# A nanobody interface with a bacterial RNA-binding protein

The target is a bacterial RNA-binding protein: MNECDMRVGSIVLSTQGRDKGNYFLVVAVEKGFVYLADGGMRKLSQPKKKNVRHVSDSGKVVDAIAVKLLAKQKVFDSEVKSALRQFQQESGE

The starting nanobody, numbered sequentially along its chain, is: QVQLVESGGGLVQAGGSLRLSCAASGFTISGYSMAWYRQAPGKEREWVAAISSDGSTIKYADSVKGRFTISRDNAKNTVYLQMNSLKPEDTAVYYCYVNSRGEYWGQGTQVTVSA

Folding the sequences together gives this model.
């Protein structure tokens, strides 16, 4: 019901399924769905497609990665992993 | 309905300058990273420049570094591409791009650089 602006480069929380409670980076968006990676178990080469209703927007966008993704440039799994680790340390979670 | 409309293209001599504008409607650009792409005749669309939501992170394709400047004016809901020292190889249709609940492209503006 509430519009949640899922953007390329957003950090989101999974709210459903086996990965519930894990944070991911949005690497692509299509109508009603997001493609997620964490640079670890869910690598950029095999992102997980999830319904937008099954994720919650953290409000954080990783600008450096967002710009690279819009440029369709290579992003490394280590960049994603580091960004998620930094976000979780900053949020105290 | 997200809409992007490019303007400012035209015919210019090599060494000249043009400023492209991308006016957005149906959303506010202030929360989104934005990009410029171009497509020359017979070639694939290629990325030119990108700018983060607050303008703090900017990247350019190697072929345009030092000559092109991307900027944004969030109050006018518009992204710009200042193109200096233009070369014939910059001849292309220039497109504005955003991924906001999907991929959106403008209709493009033609830039032609004559020798």
């Amino acid at each position: 019901m509430n519009e949640c602006d899922m953007r390329v480069g957003s950090i989101v929380l999974s709210t459903q399924g086996r990965d519930k409670g894990n944070y991911f980076l949005v690497v692509a968006v299509e109508k009603g769905f997001v493609y997620l990676a964490d640079g670890g178990m869910r690598k950029l080469s095999q992102p997980k497609k999830k319904n937008v209703r099954h994720v919650s927007d953290s409000g954080k966008v990783v600008d450096a990665i967002a710009v690279k993704l819009l440029a369709k440039q290579k992003v490394f799994d280590s960049e994603v992993k580091s960004a998620l680790r930094q976000f979780q340390q900053e949020s105290g979670e | 309905q997200v809409q992007l409309v490019e303007s400012g293209g035209g015919l210019v001599q090599a060494g000249g300058s043009l400023r492209l504008s991308c006016a957005a409607s149906g959303f506010t650009i202030s929360g989104y990273s934005m990009a410029w792409y171009r497509q020359a005749p017979g070639k694939e669309r290629e990325w030119v420049a990108a700018i983060s939501s607050d303008g703090s992170t900017i990247k350019y394709a190697d072929s345009v570094k030092g000559r092109f400047t991307i900027s944004r004016d969030n109050a006018k809901n518009t992204v710009y591409l200042q193109m200096n020292s233009l070369k014939p190889e910059d001849t292309a249709v220039y497109y504005c791009y955003v991924n906001s609940r999907g991929e959106y492209w403008g209709q493009g503006t033609q830039v032609t650089v004559s020798a």

Every structure and binding effect described here is computed rather than measured.

## The binder loops around target Val8 and Leu70

The first step, N99I, replaces a CDR3 asparagine that rests against target Val8. Scoring the mutation suggests better binding, and the variant becomes the current lead. Ile99 keeps the contact and also reaches target Val29 and Leu70. These hydrophobic side chains probably favor a branched hydrocarbon over an amide, which is costly to bury without hydrogen-bond partners.

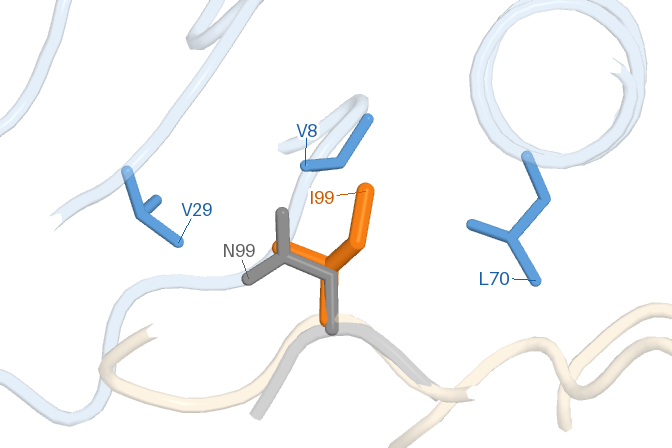
N99I is shown with target Val8, Val29 and Leu70, with the old side chain gray, the new one orange and the target's residues blue. In every panel, a dashed line is a polar contact in that particular model; a bond that most other predictions lack is treated as absent in the text.

G31D/R101K changes CDR1 Gly31, whose backbone hydrogen-bonds to target Arg7, and CDR3 Arg101, which forms a salt bridge with target Asp5 and a backbone hydrogen bond with target Lys31. This variant is predicted to bind far less tightly than the current lead and is set aside. Asp31 keeps its backbone bond, but Lys101 only grazes target Glu3 and Val29. Binder Tyr32, Ser33 and Tyr97 also lose interactions, suggesting a wider disturbance that cannot be assigned to either mutation.

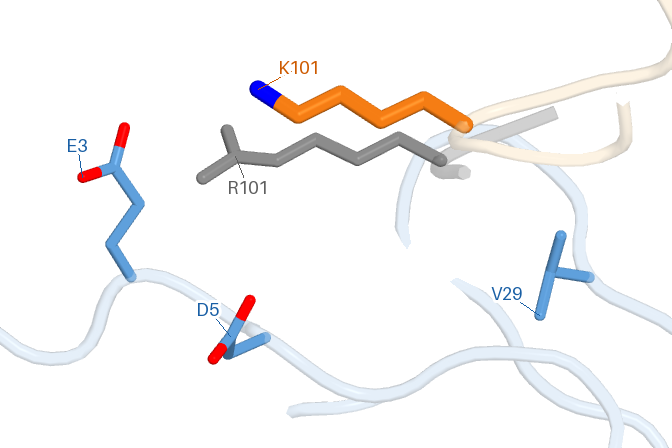
R101K is shown with target Glu3, Asp5 and Val29.

A50I enlarges a CDR2 alanine lying against target Val67. Predicted binding drops sharply, and Ala50 stays. No reliable model of the complex emerges, perhaps because the space against the target helix admits a methyl group but little more.

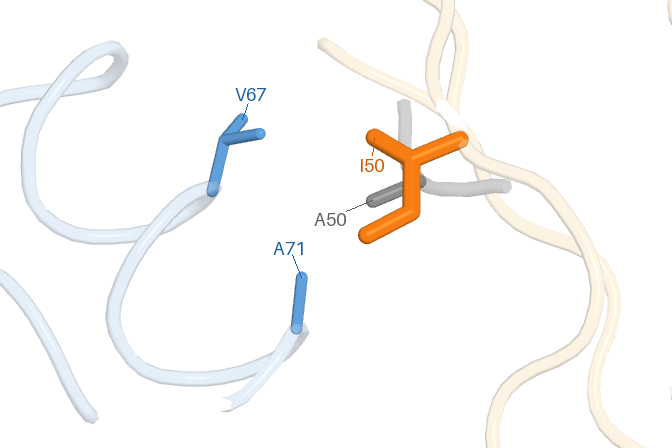
A50I is shown with target Val67 and Ala71.

S33I/I99W alters CDR1 Ser33, which touches target Leu70, and binder Ile99, which meets target Val8, Val29 and Leu70. In silico, affinity falls far below that of the current lead, and the pair is dropped. The variant cannot be placed on the target with confidence. Crowding is plausible, since both enlarged side chains would face the same leucine.

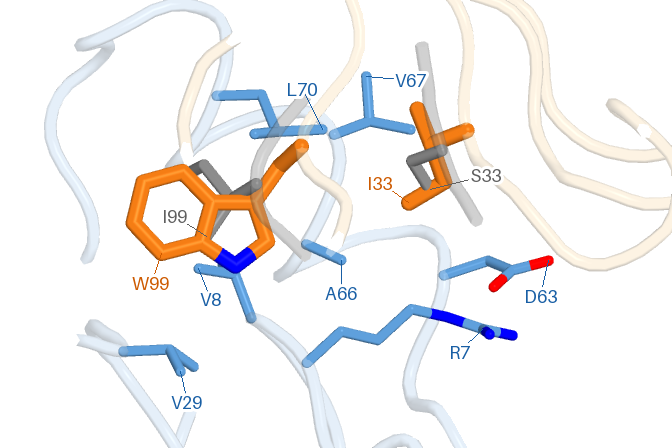
S33I/I99W is shown with target residues including Val8, Val29, Val67 and Leu70.

S33A removes the hydroxyl from the same serine beside target Leu70. The variant is expected to bind about as well as the current lead, which keeps Ser33. Ala33 only brushes target Val67 and Leu70, and binder Tyr32 loses its hydrogen bond to target Asp5. Neither that bond nor the serine hydroxyl appears essential.

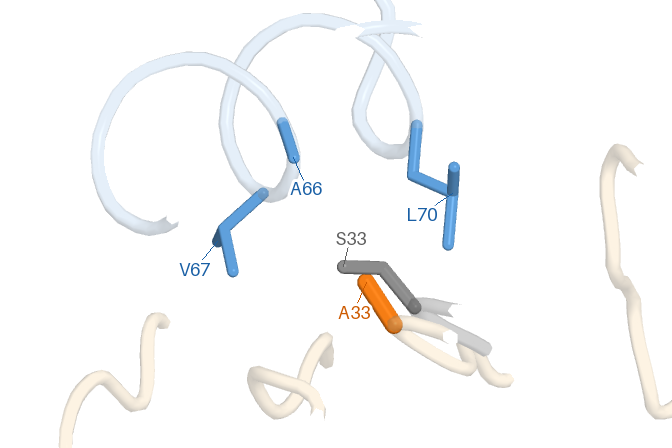
S33A is shown with target Ala66, Val67 and Leu70.

## CDR2 along the target helix

T57V/S100I changes CDR2 Thr57, which sits against target Val67, and CDR3 Ser100, which has only slight contact with target Asp5, Met6 and Val29. Modelled binding is improved, and both mutations are carried forward. Val57 touches target Asp63 as well as Val67, whereas Ile100 finds no consistent partner. Exchanging a hydroxyl for a methyl beside a target valine could explain the gain, although neither mutation is tested separately.

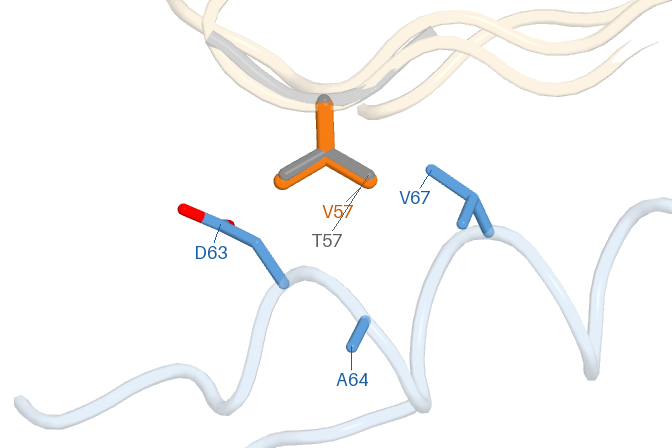
T57V is shown with target Asp63, Ala64 and Val67.

S52Y/K59S replaces CDR2 Ser52, next to target Asp63, and Lys59, which lies along target Val67 and Lys68. Scoring the pair suggests much poorer binding, and it is discarded. Tyr52 contacts target Asp63, Ala64 and Val67 and hydrogen-bonds to the Ala64 backbone, while Ser59 scarcely reaches Val67. Binder Ser33 and Ser53 gain hydrogen bonds to target Asp63, but binder Ser33 and Ala35 lose target Leu70, and binder Tyr37 loses target Lys72. Contacts at one end of the helix seem to come at the expense of more valuable ones at the other.

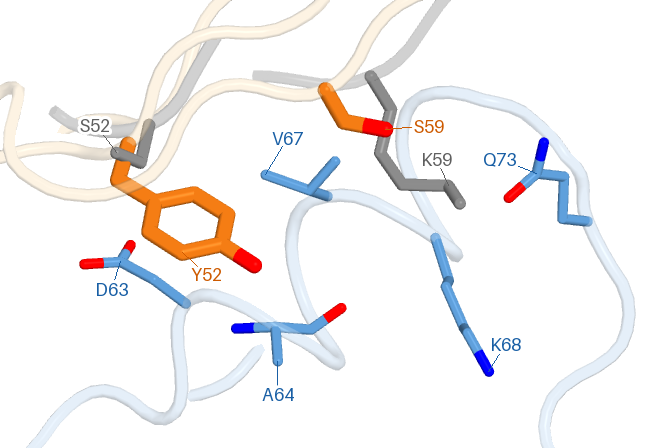
S52Y/K59S is shown with target Asp63, Ala64, Val67, Lys68 and Gln73.

V57H puts an imidazole where binder Val57 meets target Asp63 and Val67. Taken alone, the variant is predicted to bind about as tightly as the current lead, and Val57 remains. His57 keeps both contacts and adds target Ala64. Binder Ala50 gains contact with target Val67, while binder Arg101 loses its salt bridge to target Asp5. Position 57 apparently has room for a ring, without net benefit.

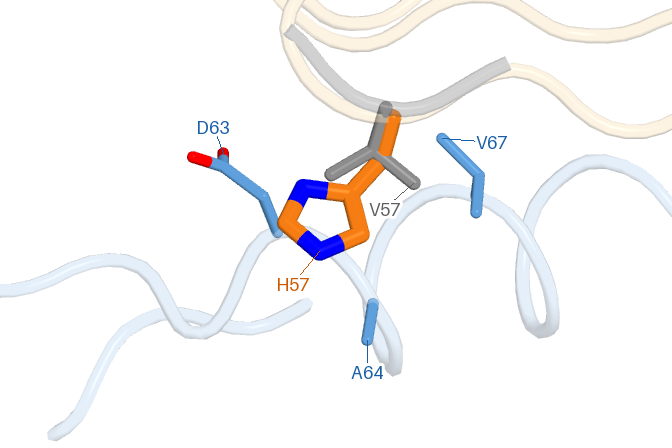
V57H is shown with target Asp63, Ala64 and Val67.

S33V/S53Y enlarges binder Ser33, against target Leu70, and CDR2 Ser53, which skims target Asp63. Computed binding goes down, so both serines stay. Val33 meets target Ala66, Val67 and Leu70, and Tyr53 meets target Val61 and Asp63. These added contacts do not explain the decline.

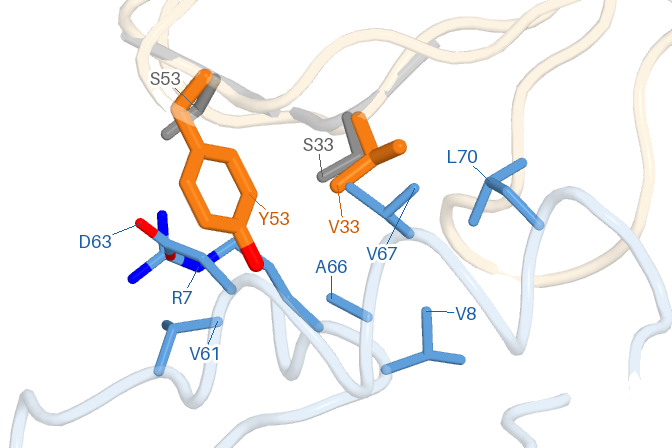
S33V/S53Y is shown with target residues including Val61, Asp63, Ala66, Val67 and Leu70.

## The binder loops near target Arg7, Lys31 and Asp63

G31P/S56G changes binder Gly31, with its backbone bond to target Arg7, and CDR2 Ser56, which hardly contacts target Asp63. In silico, affinity improves, and this variant becomes the current lead. Pro31 retains the bond and lays its ring against target Arg7, while Gly56 makes no lasting contact. Proline may add packing and stiffen CDR1, though the glycine could also help by easing the CDR2 turn.

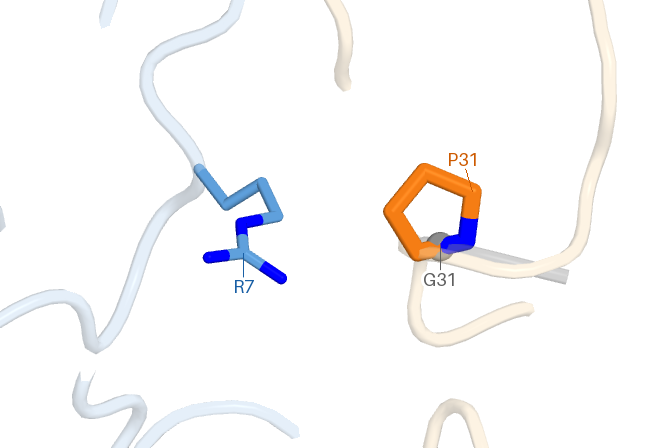
G31P is shown with target Arg7.

R101Q removes the charge of binder Arg101, which now pairs with target Glu3 and still shares a backbone hydrogen bond with target Lys31. The variant is expected to bind about equally well and is not adopted. Gln101 simply rests against Lys31. The salt bridge, whose partner varies between models, probably contributes little.

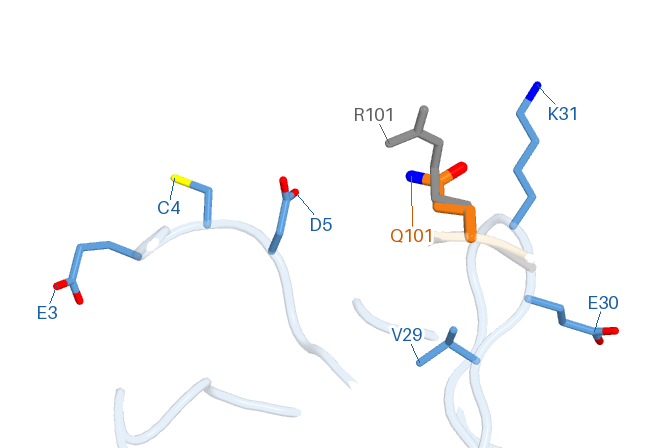
R101Q is shown with target residues including Glu3, Asp5 and Lys31.

I51P replaces a CDR2 isoleucine in marginal contact with target Val67. Predicted binding is severely impaired, and Ile51 is retained. No dependable binding arrangement is found. Because proline lacks an amide hydrogen and restricts the backbone, it may distort the strand supporting CDR2.

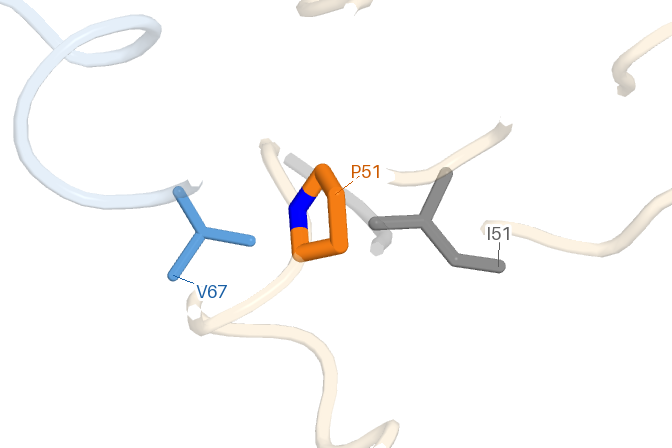
The I51P variant is laid onto the earlier design's pose, with target Val67 drawn.

P31Y/Y32D changes adjacent CDR1 residues that both lean on target Arg7. Scoring the pair suggests poorer binding, and the current lead stands. Tyr31 preserves the backbone bond and packing, and Asp32 keeps its contact while adding a salt bridge to Arg7. The contacts leave the loss unexplained, though an ion pair may not repay the loss of proline's rigidity or the aromatic ring at position 32.

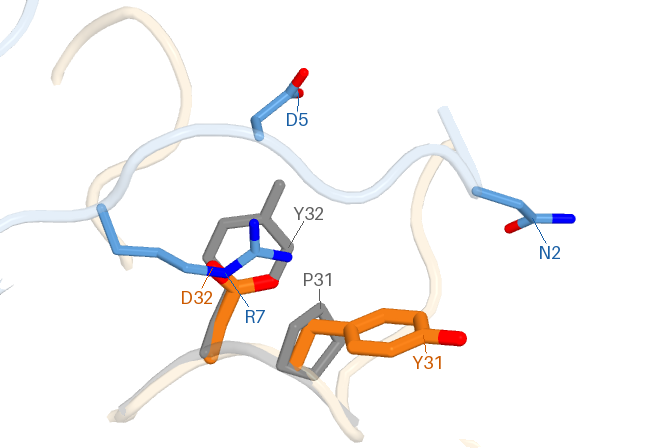
P31Y/Y32D is shown with target Asn2, Asp5 and Arg7.

S52R introduces a positive charge where binder Ser52 adjoins target Asp63. Taken alone, this mutation is predicted to weaken binding greatly, and it is rejected. The complex cannot be modelled with confidence. Despite its complementary charge, arginine is probably too large here, as tyrosine may have been.

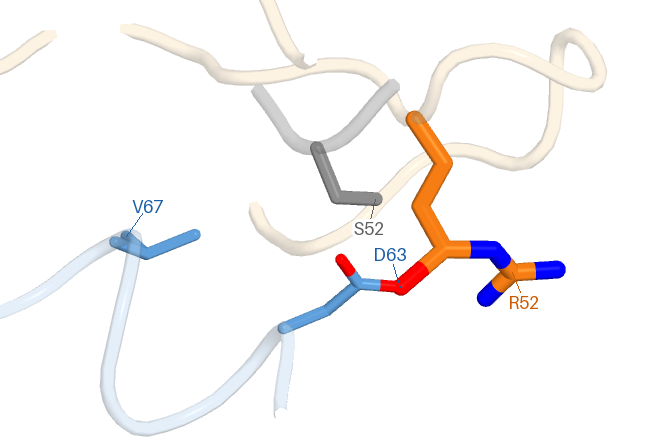
S52R is shown with target Asp63 and Val67.

## The end of the target helix and the following loop

S33I/Y97F alters binder Ser33 and CDR3 Tyr97, both touching target Leu70, with the tyrosine also hydrogen-bonded to target Lys72. Computed binding falls steeply, and neither mutation is kept. Ile33 contacts target Ala66, Val67 and Leu70, and Phe97 stays on Leu70 but cannot form the hydrogen bond. Binder Ala35 and Tyr37 lose their packing against target Leu70 and Lys72, respectively, suggesting that the helix sits less snugly.

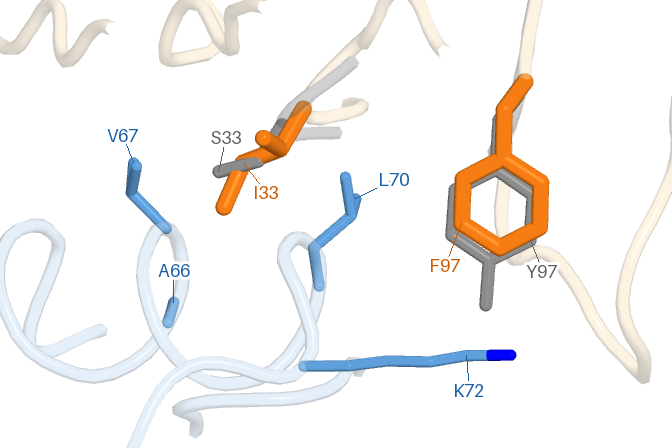
S33I/Y97F is shown with target Ala66, Val67, Leu70 and Lys72.

Y97F by itself removes the hydroxyl that bonds to target Lys72, leaving the ring beside target Leu70. In silico, affinity is on par with the current lead, which keeps Tyr97. Phe97 lies against both target residues, so the hydrogen bond appears dispensable. This implicates Ile33 in the preceding loss and fits the declines in the other variants that enlarge position 33.

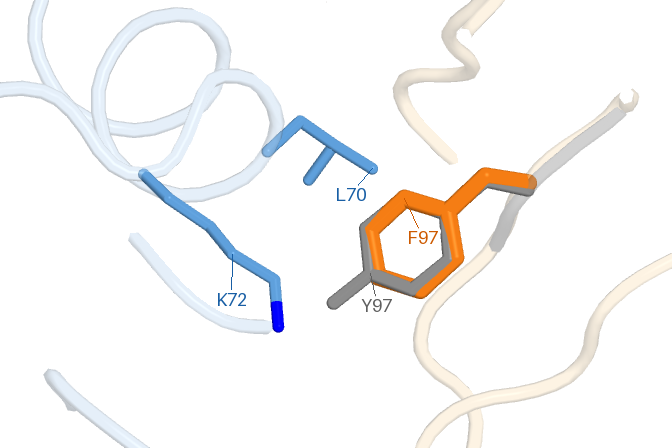
Y97F is shown with target Leu70 and Lys72.

S52N/K59R revisits binder Ser52, beside target Asp63, and binder Lys59, along target Val67 and Lys68. The variant is predicted to bind about as well as the current lead and is not carried forward. Both residues keep their contacts, Asn52 adding a hydrogen bond to target Asp63 and Arg59 one to target Gln73. Binder Tyr37 gains target Ala71, and binder Asp54 no longer lies near the like charge of target Asp63. The new polar bonds may merely replace bonds to water.

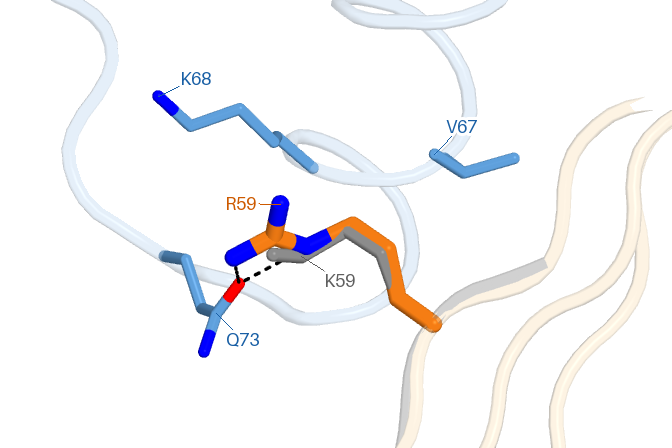
K59R is shown with target Val67, Lys68 and Gln73.

## The interface as a whole

The best design carries G31P/S56G/T57V/N99I/S100I. It has a confidently modelled interface and is predicted to bind far better than the starting nanobody.

Its sequence is: QVQLVESGGGLVQAGGSLRLSCAASGFTISPYSMAWYRQAPGKEREWVAAISSDGGVIKYADSVKGRFTISRDNAKNTVYLQMNSLKPEDTAVYYCYVIIRGEYWGQGTQVTVSA

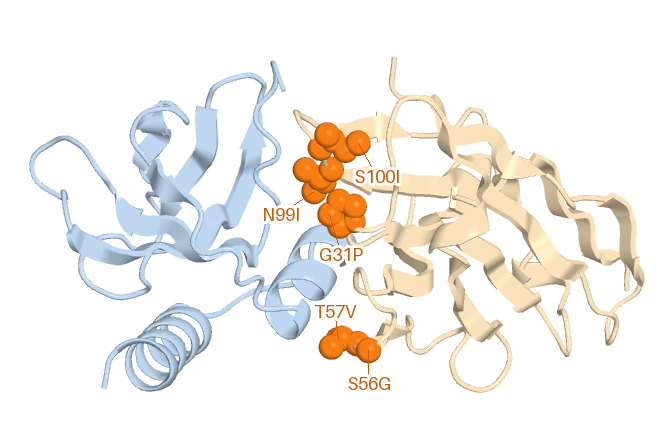
The final complex is shown with the target pale blue, the binder pale orange and the side chains that differ from the start as orange spheres.

The predictions favor moderately sized hydrophobic side chains against the target's nonpolar surface. The clearest case is binder Ile99 against target Val8 and Leu70. Binder Val57 on target Val67 and binder Pro31 on target Arg7 also appear suitable, although each arrives with a second mutation. Position 97 accepts either tyrosine or phenylalanine, and position 59 accepts the long side chain of lysine or arginine. Framework Tyr37 and Trp47 and CDR3 Glu103 hold the target from Leu70 to Gln73, but their importance is untested.

The predictions also favor keeping the binder small where it closely faces the helix: serine or alanine at 33, alanine at 50, and serine or asparagine at 52. They argue against bulk at these positions and against proline at 51. Extra hydrogen bonds and salt bridges bring no reliable predicted gain, and new contacts seem a poor trade when they loosen the fit around target Leu70 and Lys72.